Researcher: The target is N(4)-acetylcytidine amidohydrolase from Vibrio vulnificus: MTAPTKMTFFSRFEADILAGKKTITIRDESEKDYQPGTTVEVSTLEEGRVFCQLKILSVEPIAFSELNEFHAEQENMTLATLKEVIQEIYPGIEQLYVIQYQRV

The starting nanobody, numbered sequentially, is: QVQLVETGGGLVQPGGSLRLSCTASGFTVSEAFMYWVRQAPGKGLEWLSGIWRVGPDGSYARSVKGRFTISRDNAKNTLYLQMNSLQPDDTAVYFCVKLELKGGPKGKELYWGQGTQVTVSS

Modeller: All structures and binding changes here are computed predictions, not experimental observations.

Researcher: The first trial is L99I/G103A, in the binder's CDR3. L99 rests against target F10 and L45, while G103 forms a backbone-to-backbone hydrogen bond with target I89. What happens?

Modeller: Computed binding goes down, so the starting design remains the running best. The variant has no reliable pose, leaving no contacts to explain the loss.

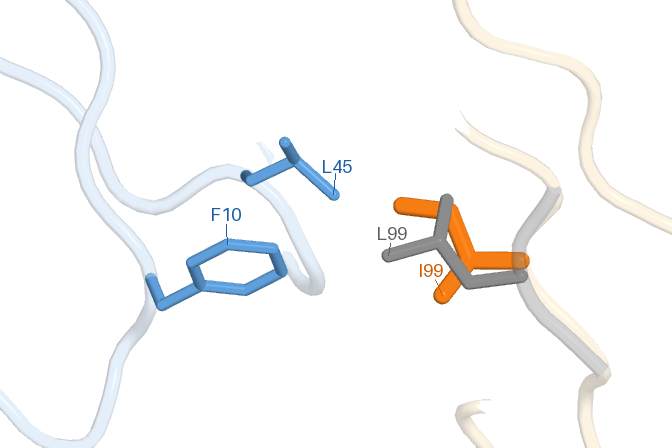
L99I is shown beside target F10 and L45, with the old side chain gray, the new one orange and target residues blue. The close-ups each come from a single predicted structure, whose polar contacts are dashed; the text counts only contacts that most of the models share.

Researcher: What about G55N/L99E? G55, in CDR2, has no stable contact, and L99 lies against target F10 and L45.

Modeller: This is a poorer predicted binder, and its placement is uncertain. A carboxylate may be unwelcome beside those two hydrophobic residues, though the asparagine could also contribute.

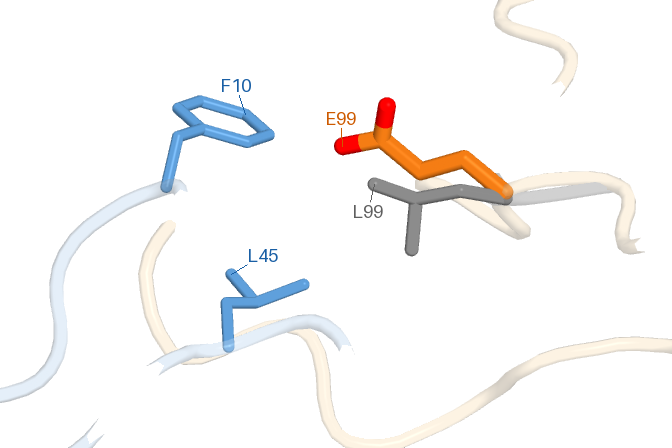
L99E is overlaid on the earlier pose, near target F10 and L45.

Researcher: G55F/G104Y replaces two glycines. G55 has no steady partner, and G104, in CDR3, only grazes target I89 and Y90.

Modeller: That brings a large predicted gain and becomes the running best. F55 nestles against target R12, T81 and V85, and Y104 against target Y90. Binder Y35 and S59 gain hydrogen bonds to target E46 and R12 respectively, although G103 loses its bond. The rings probably cover surface the glycines left open, but their contributions cannot be separated.

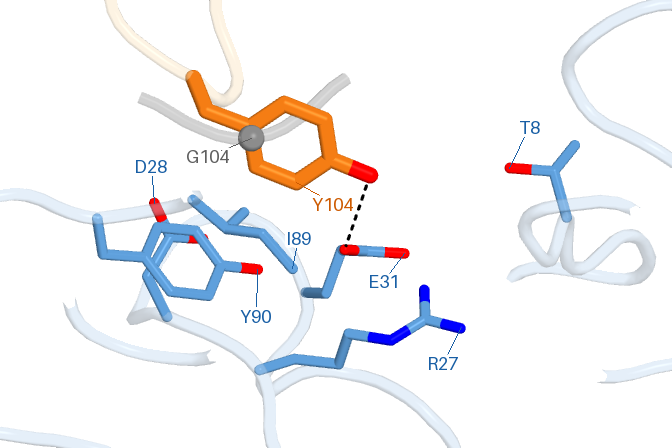
G104Y is shown with target T8, R27, D28, E31, I89 and Y90.

Researcher: And Y35R/Y104L? Y35, in CDR1, lies against target E46 and hydrogen-bonds to it, while Y104 contacts target Y90.

Modeller: The pair is predicted to be deleterious. R35 hardly reaches target E46, L104 only brushes target F10 and L45, and binder framework residue W47 loses its backbone bond to target E47. Opposite charge alone apparently does not secure a contact with E46.

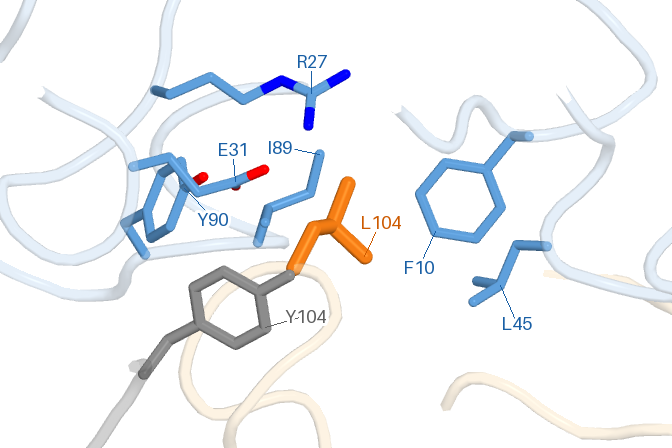
Y104L appears in the variant's pose, with target F10, L45, I89 and Y90.

Researcher: P56D/P105L removes a proline each from CDR2 and CDR3. Neither touches the target consistently in the running best.

Modeller: Computed binding goes up, and both substitutions carry forward. D56 has no steady contact and L105 only skims target L45, but the pose shifts. Binder D57 gains a salt bridge to target R12 and the binder's R53 backbone bonds to target E88, while Y35 leaves target E46. The benefit may be indirect, with the loops settling differently without their prolines.

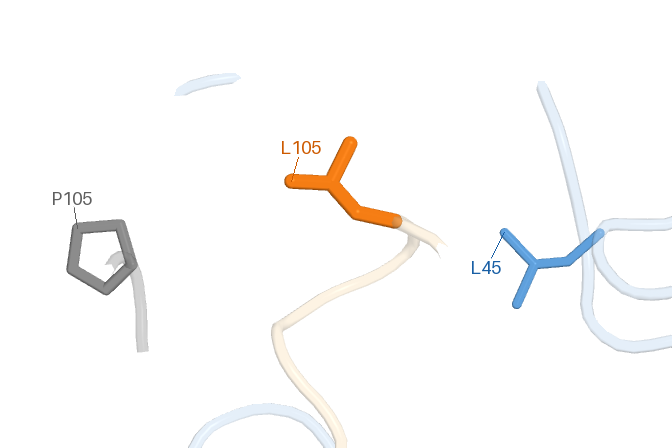
P105L appears in the variant's pose, beside target L45.

Researcher: How does D57G/S59F fare? Both CDR2 residues meet target R12, D57 through that salt bridge and S59 by resting against it.

Modeller: It is a much poorer predicted binder, with no dependable pose. Glycine cannot supply the salt bridge, and phenylalanine may crowd the arginine.

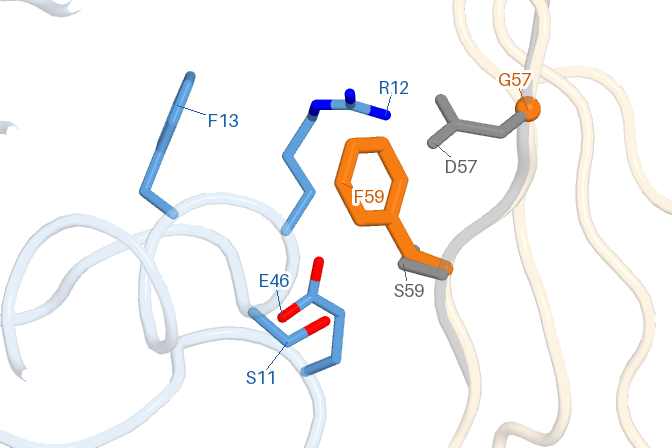
D57G/S59F is overlaid on the earlier pose, with target S11, R12, F13 and E46.

Researcher: Next is F55Y/L105F. F55 sits against target R12, T81 and V85, and L105 lightly touches target L45.

Modeller: Computed binding falls sharply, and no convincing arrangement emerges. An added hydroxyl at 55 or a ring at 105 might fit badly, but there are no contacts to decide between them.

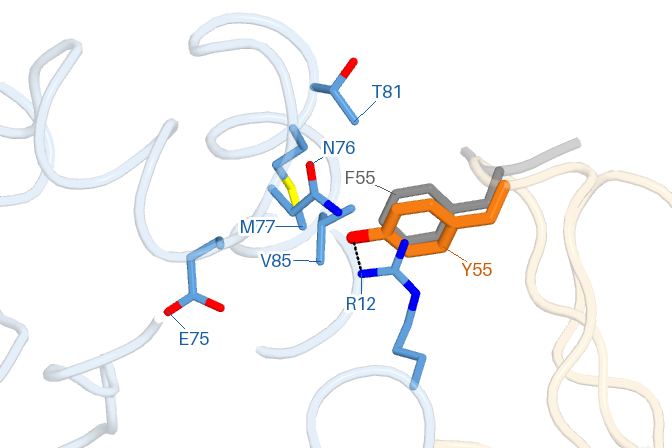
F55Y is shown with target R12, M77, T81 and V85.

Researcher: What of W52P/R53F in CDR2? W52 spans target F10, R12, V85, E88 and I89. R53 makes a salt bridge with target E84 and bonds to its backbone, while its own backbone bonds to target E88.

Modeller: The predicted loss is large, and the pose is unresolved. Removing a broad aromatic surface and a charge pair together probably costs too much, and proline may also distort the loop.

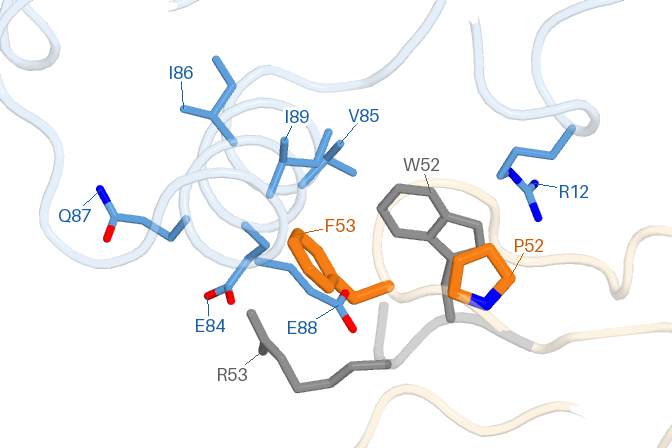
W52P/R53F is overlaid on the earlier pose, near target R12, E84, V85, E88 and I89.

Researcher: Then F33L/Y104R. F33, in CDR1, just brushes target E88. Y104 now lies among target F9, F10, R27, I89 and Y90, with its backbone bonded to target T8.

Modeller: This is a better predicted binder and the new running best. The L33 backbone bonds to target E88. R104 hydrogen-bonds to the side chain and backbone of target T8, leans on target R27 and Y90, and forms a salt bridge with target E31. These polar contacts may outweigh the repulsion from R27, though F33L could share the credit.

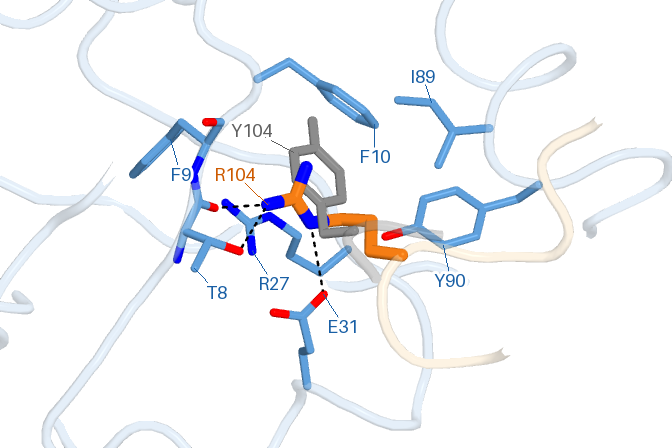
Y104R is shown with target T8, F10, R27, E31 and Y90.

Researcher: What does L101K/G103A do? In CDR3, L101 contacts target F10 and I89, and G103 again shares a backbone hydrogen bond with I89.

Modeller: It is predicted to be strongly deleterious. K101 scarcely touches target I89, and A103 holds no contact. Lysine likely suits this hydrophobic patch poorly, and alanine may restrict a backbone shape that glycine allows.

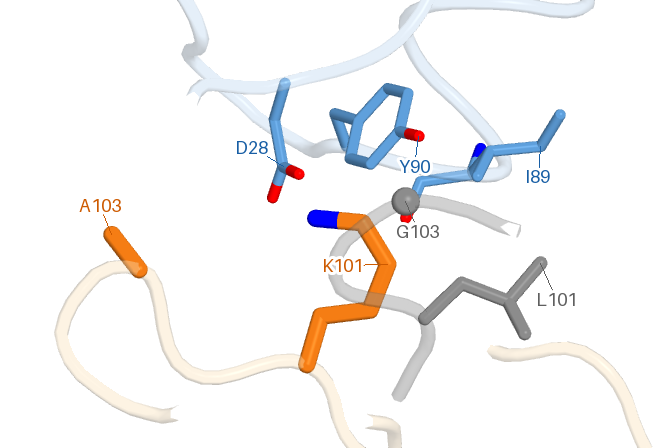
L101K/G103A appears in the variant's pose, with target D28, I89 and Y90.

Researcher: And R53N/V54A/D57W? R53 and D57 form salt bridges with target E84 and R12 respectively, and V54 rests on target T81 and E84.

Modeller: Computed binding drops steeply, with no trustworthy pose. Losing both charge pairs while trimming the valine is a plausible cause, although no single substitution can be blamed.

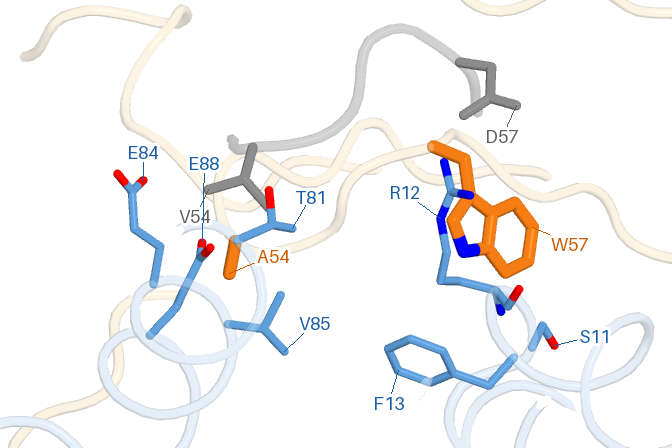
V54A/D57W is overlaid on the earlier pose, near target R12, T81, E84 and V85.

Researcher: L33K/F55E introduces two charges. L33 bonds through its backbone to target E88, and F55 contacts target R12, T81 and V85.

Modeller: The result is a far poorer predicted binder that cannot be placed reliably. Glutamate might pair with target R12, but probably cannot replace the ring's nonpolar packing. The lysine's part is unclear.

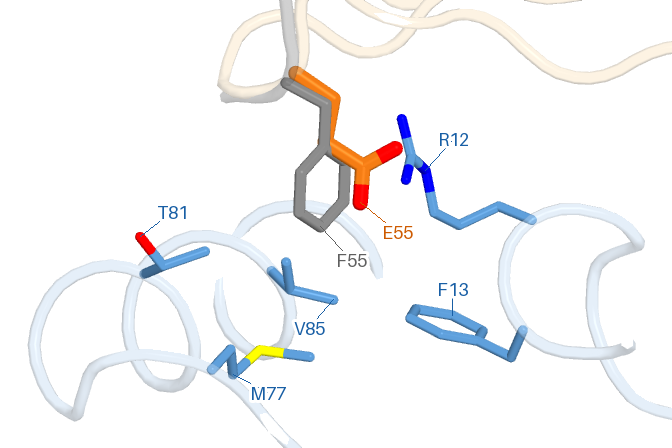
F55E is overlaid on the earlier pose, with target R12, F13, M77, T81 and V85.

Researcher: How about A32R/R104E/L105H? A32, in CDR1, grazes target E88. R104 engages target T8, R27, E31 and Y90, and L105 now rests on E31 too.

Modeller: There is a large predicted loss. R32 still only grazes target E88, E104 makes faint contact with target I89 and Y90, and H105 lies against target T8. Reversing the charge at 104 removes its salt bridge and hydrogen bonds, apparently without adequate compensation.

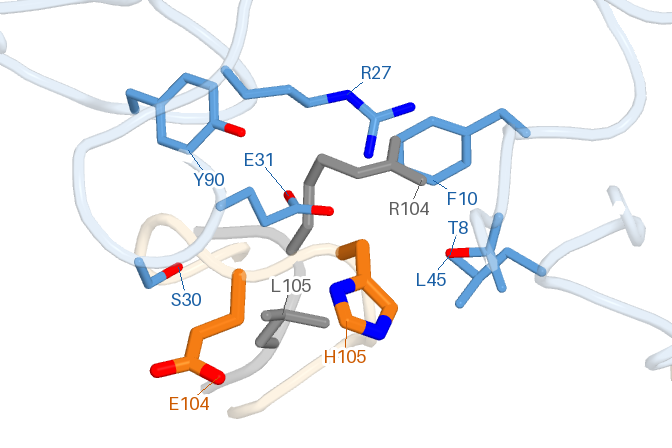
R104E/L105H is shown with target T8, R27, E31 and Y90.

Researcher: A32D/S59D adds two aspartates. A32 is marginally in touch with target E88, while S59 lies against target S11 and R12.

Modeller: Computed binding declines. D59 does form a salt bridge with target R12, but D32 has no stable partner, and binder L33 and W52 both lose hold of target E88, with W52 also leaving target I89. Repulsion between D32 and E88 may outweigh the new charge pair.

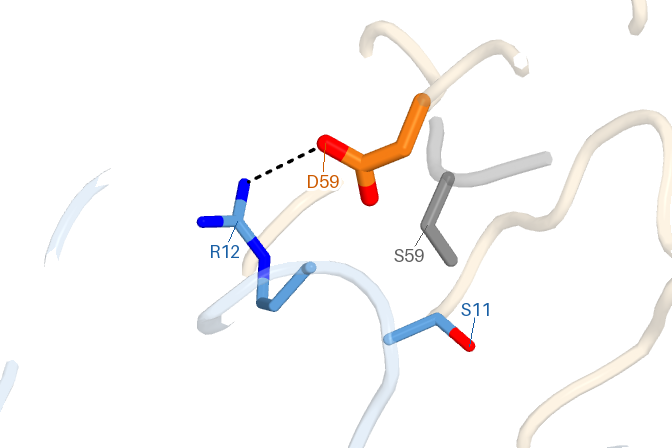
S59D is shown beside target S11 and R12.

Researcher: What happens with G58N/G103A? G58, in CDR2, has no consistent contact, and G103 has its backbone bond to target I89.

Modeller: The pair is predicted to be highly deleterious. N58 finds no partner, and A103 exchanges that bond for contact with target D28. Each trial containing G103A has lost ground, suggesting that glycine matters here, though the substitution never appears alone.

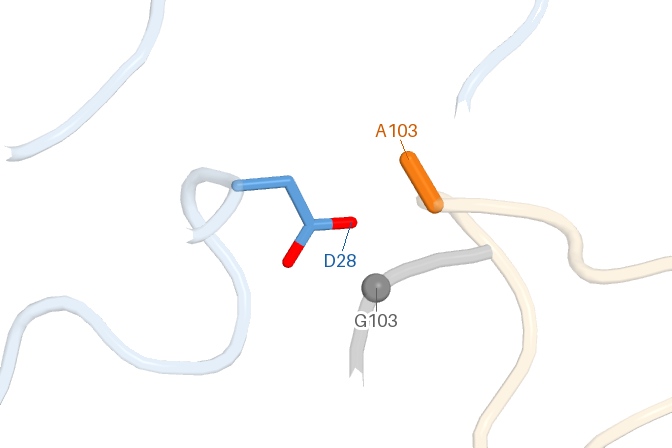
G103A appears in the variant's pose, beside target D28.

Researcher: And L33I/R53I/F55D? L33 has its backbone bond to target E88, R53 pairs with target E84, and F55 covers target R12, T81 and V85.

Modeller: Computed binding goes far down. I33 has no steady contact and I53 only skims target V85. D55 gains a salt bridge to target R12 but gives up the ring's packing, and binder W52 leaves target E88 and I89. Again, a new charge pair seems insufficient to repay lost contact along the target helix.

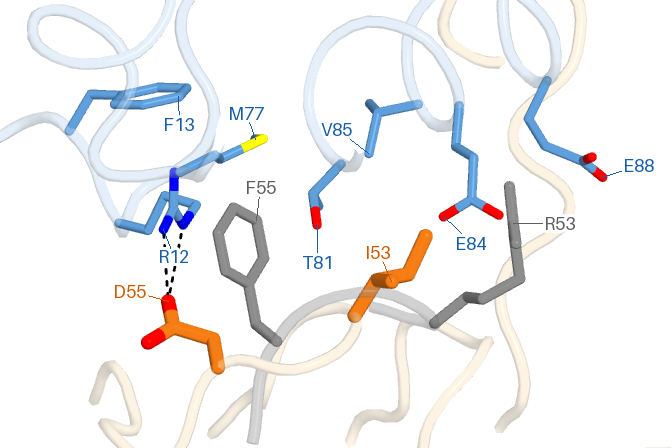
R53I/F55D is shown with target R12, T81, E84, V85 and E88.

Researcher: Next is W52M/E100D. W52 touches target F10, R12, E88 and I89, while E100, in CDR3, has no stable contact.

Modeller: This is a poorer predicted binder, so the running best is still the design that added F33L/Y104R. M52 retains only target F10 and E88, D100 remains unengaged, and binder R53 loses its salt bridge. Methionine may cover too little in this setting, or D100 may alter its loop.

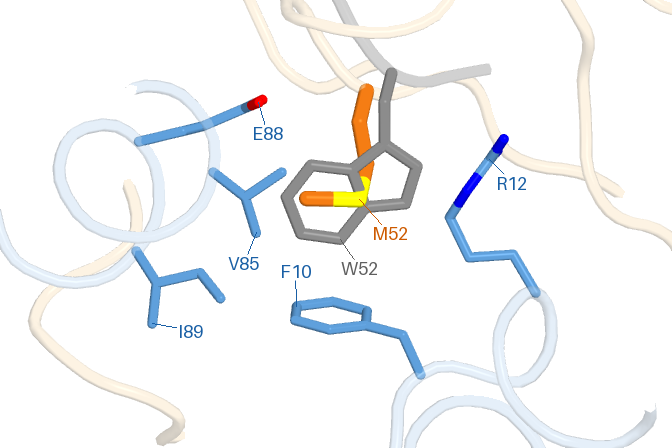
W52M is shown with target F10, R12, V85, E88 and I89.

Researcher: What about W52M/R104G/L105R? W52 has those same contacts, R104 engages target T8, R27, E31 and Y90, and L105 leans on E31.

Modeller: It is predicted to be beneficial and becomes the running best. The pose shifts, with M52 against target F10, R12 and E88. G104 only brushes target I89 and Y90, but R105 hydrogen-bonds to Y90 and lies along target R27, L45 and I89, despite R27's like charge. Binder Y35 also regains its bond to target E46. Glycine may give the neighboring arginine room to settle. Since W52M occurs in both a predicted loss and a gain, its own value is unresolved.

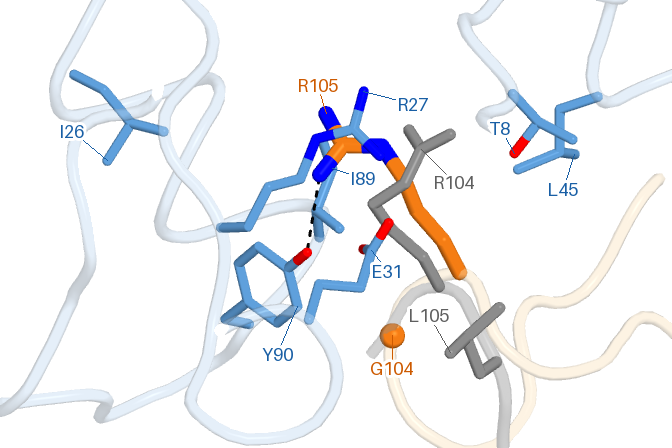
R104G/L105R is shown with target T8, R27, E31, L45, I89 and Y90.

Researcher: How does F55Y/S59D fare? F55 now contacts target R12, F13, T81 and V85, and S59 rests against R12.

Modeller: It gives a large predicted loss. Y55 keeps the other contacts but loses target F13, and D59 touches target R12 without a salt bridge. Binder M52 leaves target F10, and D57 loses its backbone bond to R12. The hydroxyl, or another acid near binder D57, may disturb this cluster.

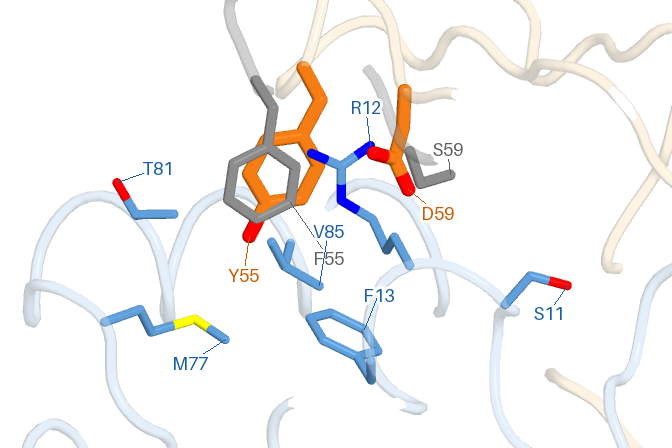
F55Y/S59D is shown with target S11, R12, F13, M77, T81 and V85.

Researcher: Which design is best overall?

Modeller: The one carrying F33L/W52M/G55F/P56D/P105R, with position 104 back at glycine. It is a far better predicted binder than the start, with a confidently modelled interface: QVQLVETGGGLVQPGGSLRLSCTASGFTVSEALMYWVRQAPGKGLEWLSGIMRVFDDGSYARSVKGRFTISRDNAKNTLYLQMNSLQPDDTAVYFCVKLELKGGRKGKELYWGQGTQVTVSS

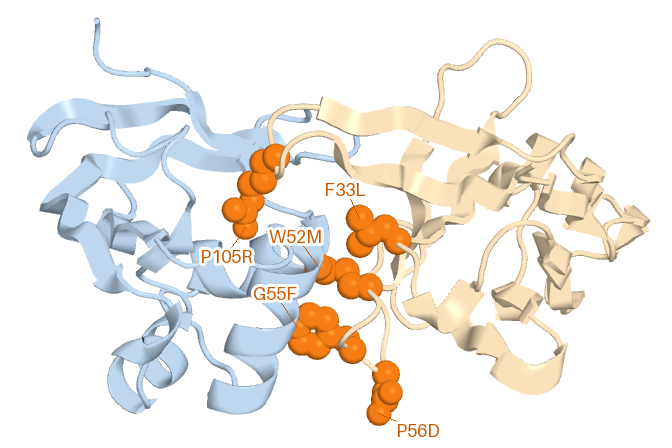
The whole final complex is shown with the target pale blue, the binder pale orange and side chains that differ from the start as orange spheres.

Researcher: So what does this target want from a binder?

Modeller: The predictions favor nonpolar packing bordered by polar contacts, though every trial combines substitutions, so individual preferences are inferred. In CDR2, they favor phenylalanine at 55 against target R12, F13, T81 and V85, with aspartate at 57 and a small serine at 59 beside R12. Binder R53 and V54 follow the target helix from T81 to E88, and position 52 suits a sizeable hydrophobic residue, tryptophan or methionine depending on context.

Leucines at 33, 99 and 101 together cover target F10, L45 and I89, while binder Y35 and W47 meet target E46. In CDR3, the predictions favor glycine at 103 and an arginine reaching target Y90, best placed at 105 after a glycine.

They disfavor combinations that put charge at 99 or 101, an acid or tyrosine at 55, or alanine at 103, or that remove R53 or D57. An extra salt bridge is not expected to help when it comes at the expense of existing packing.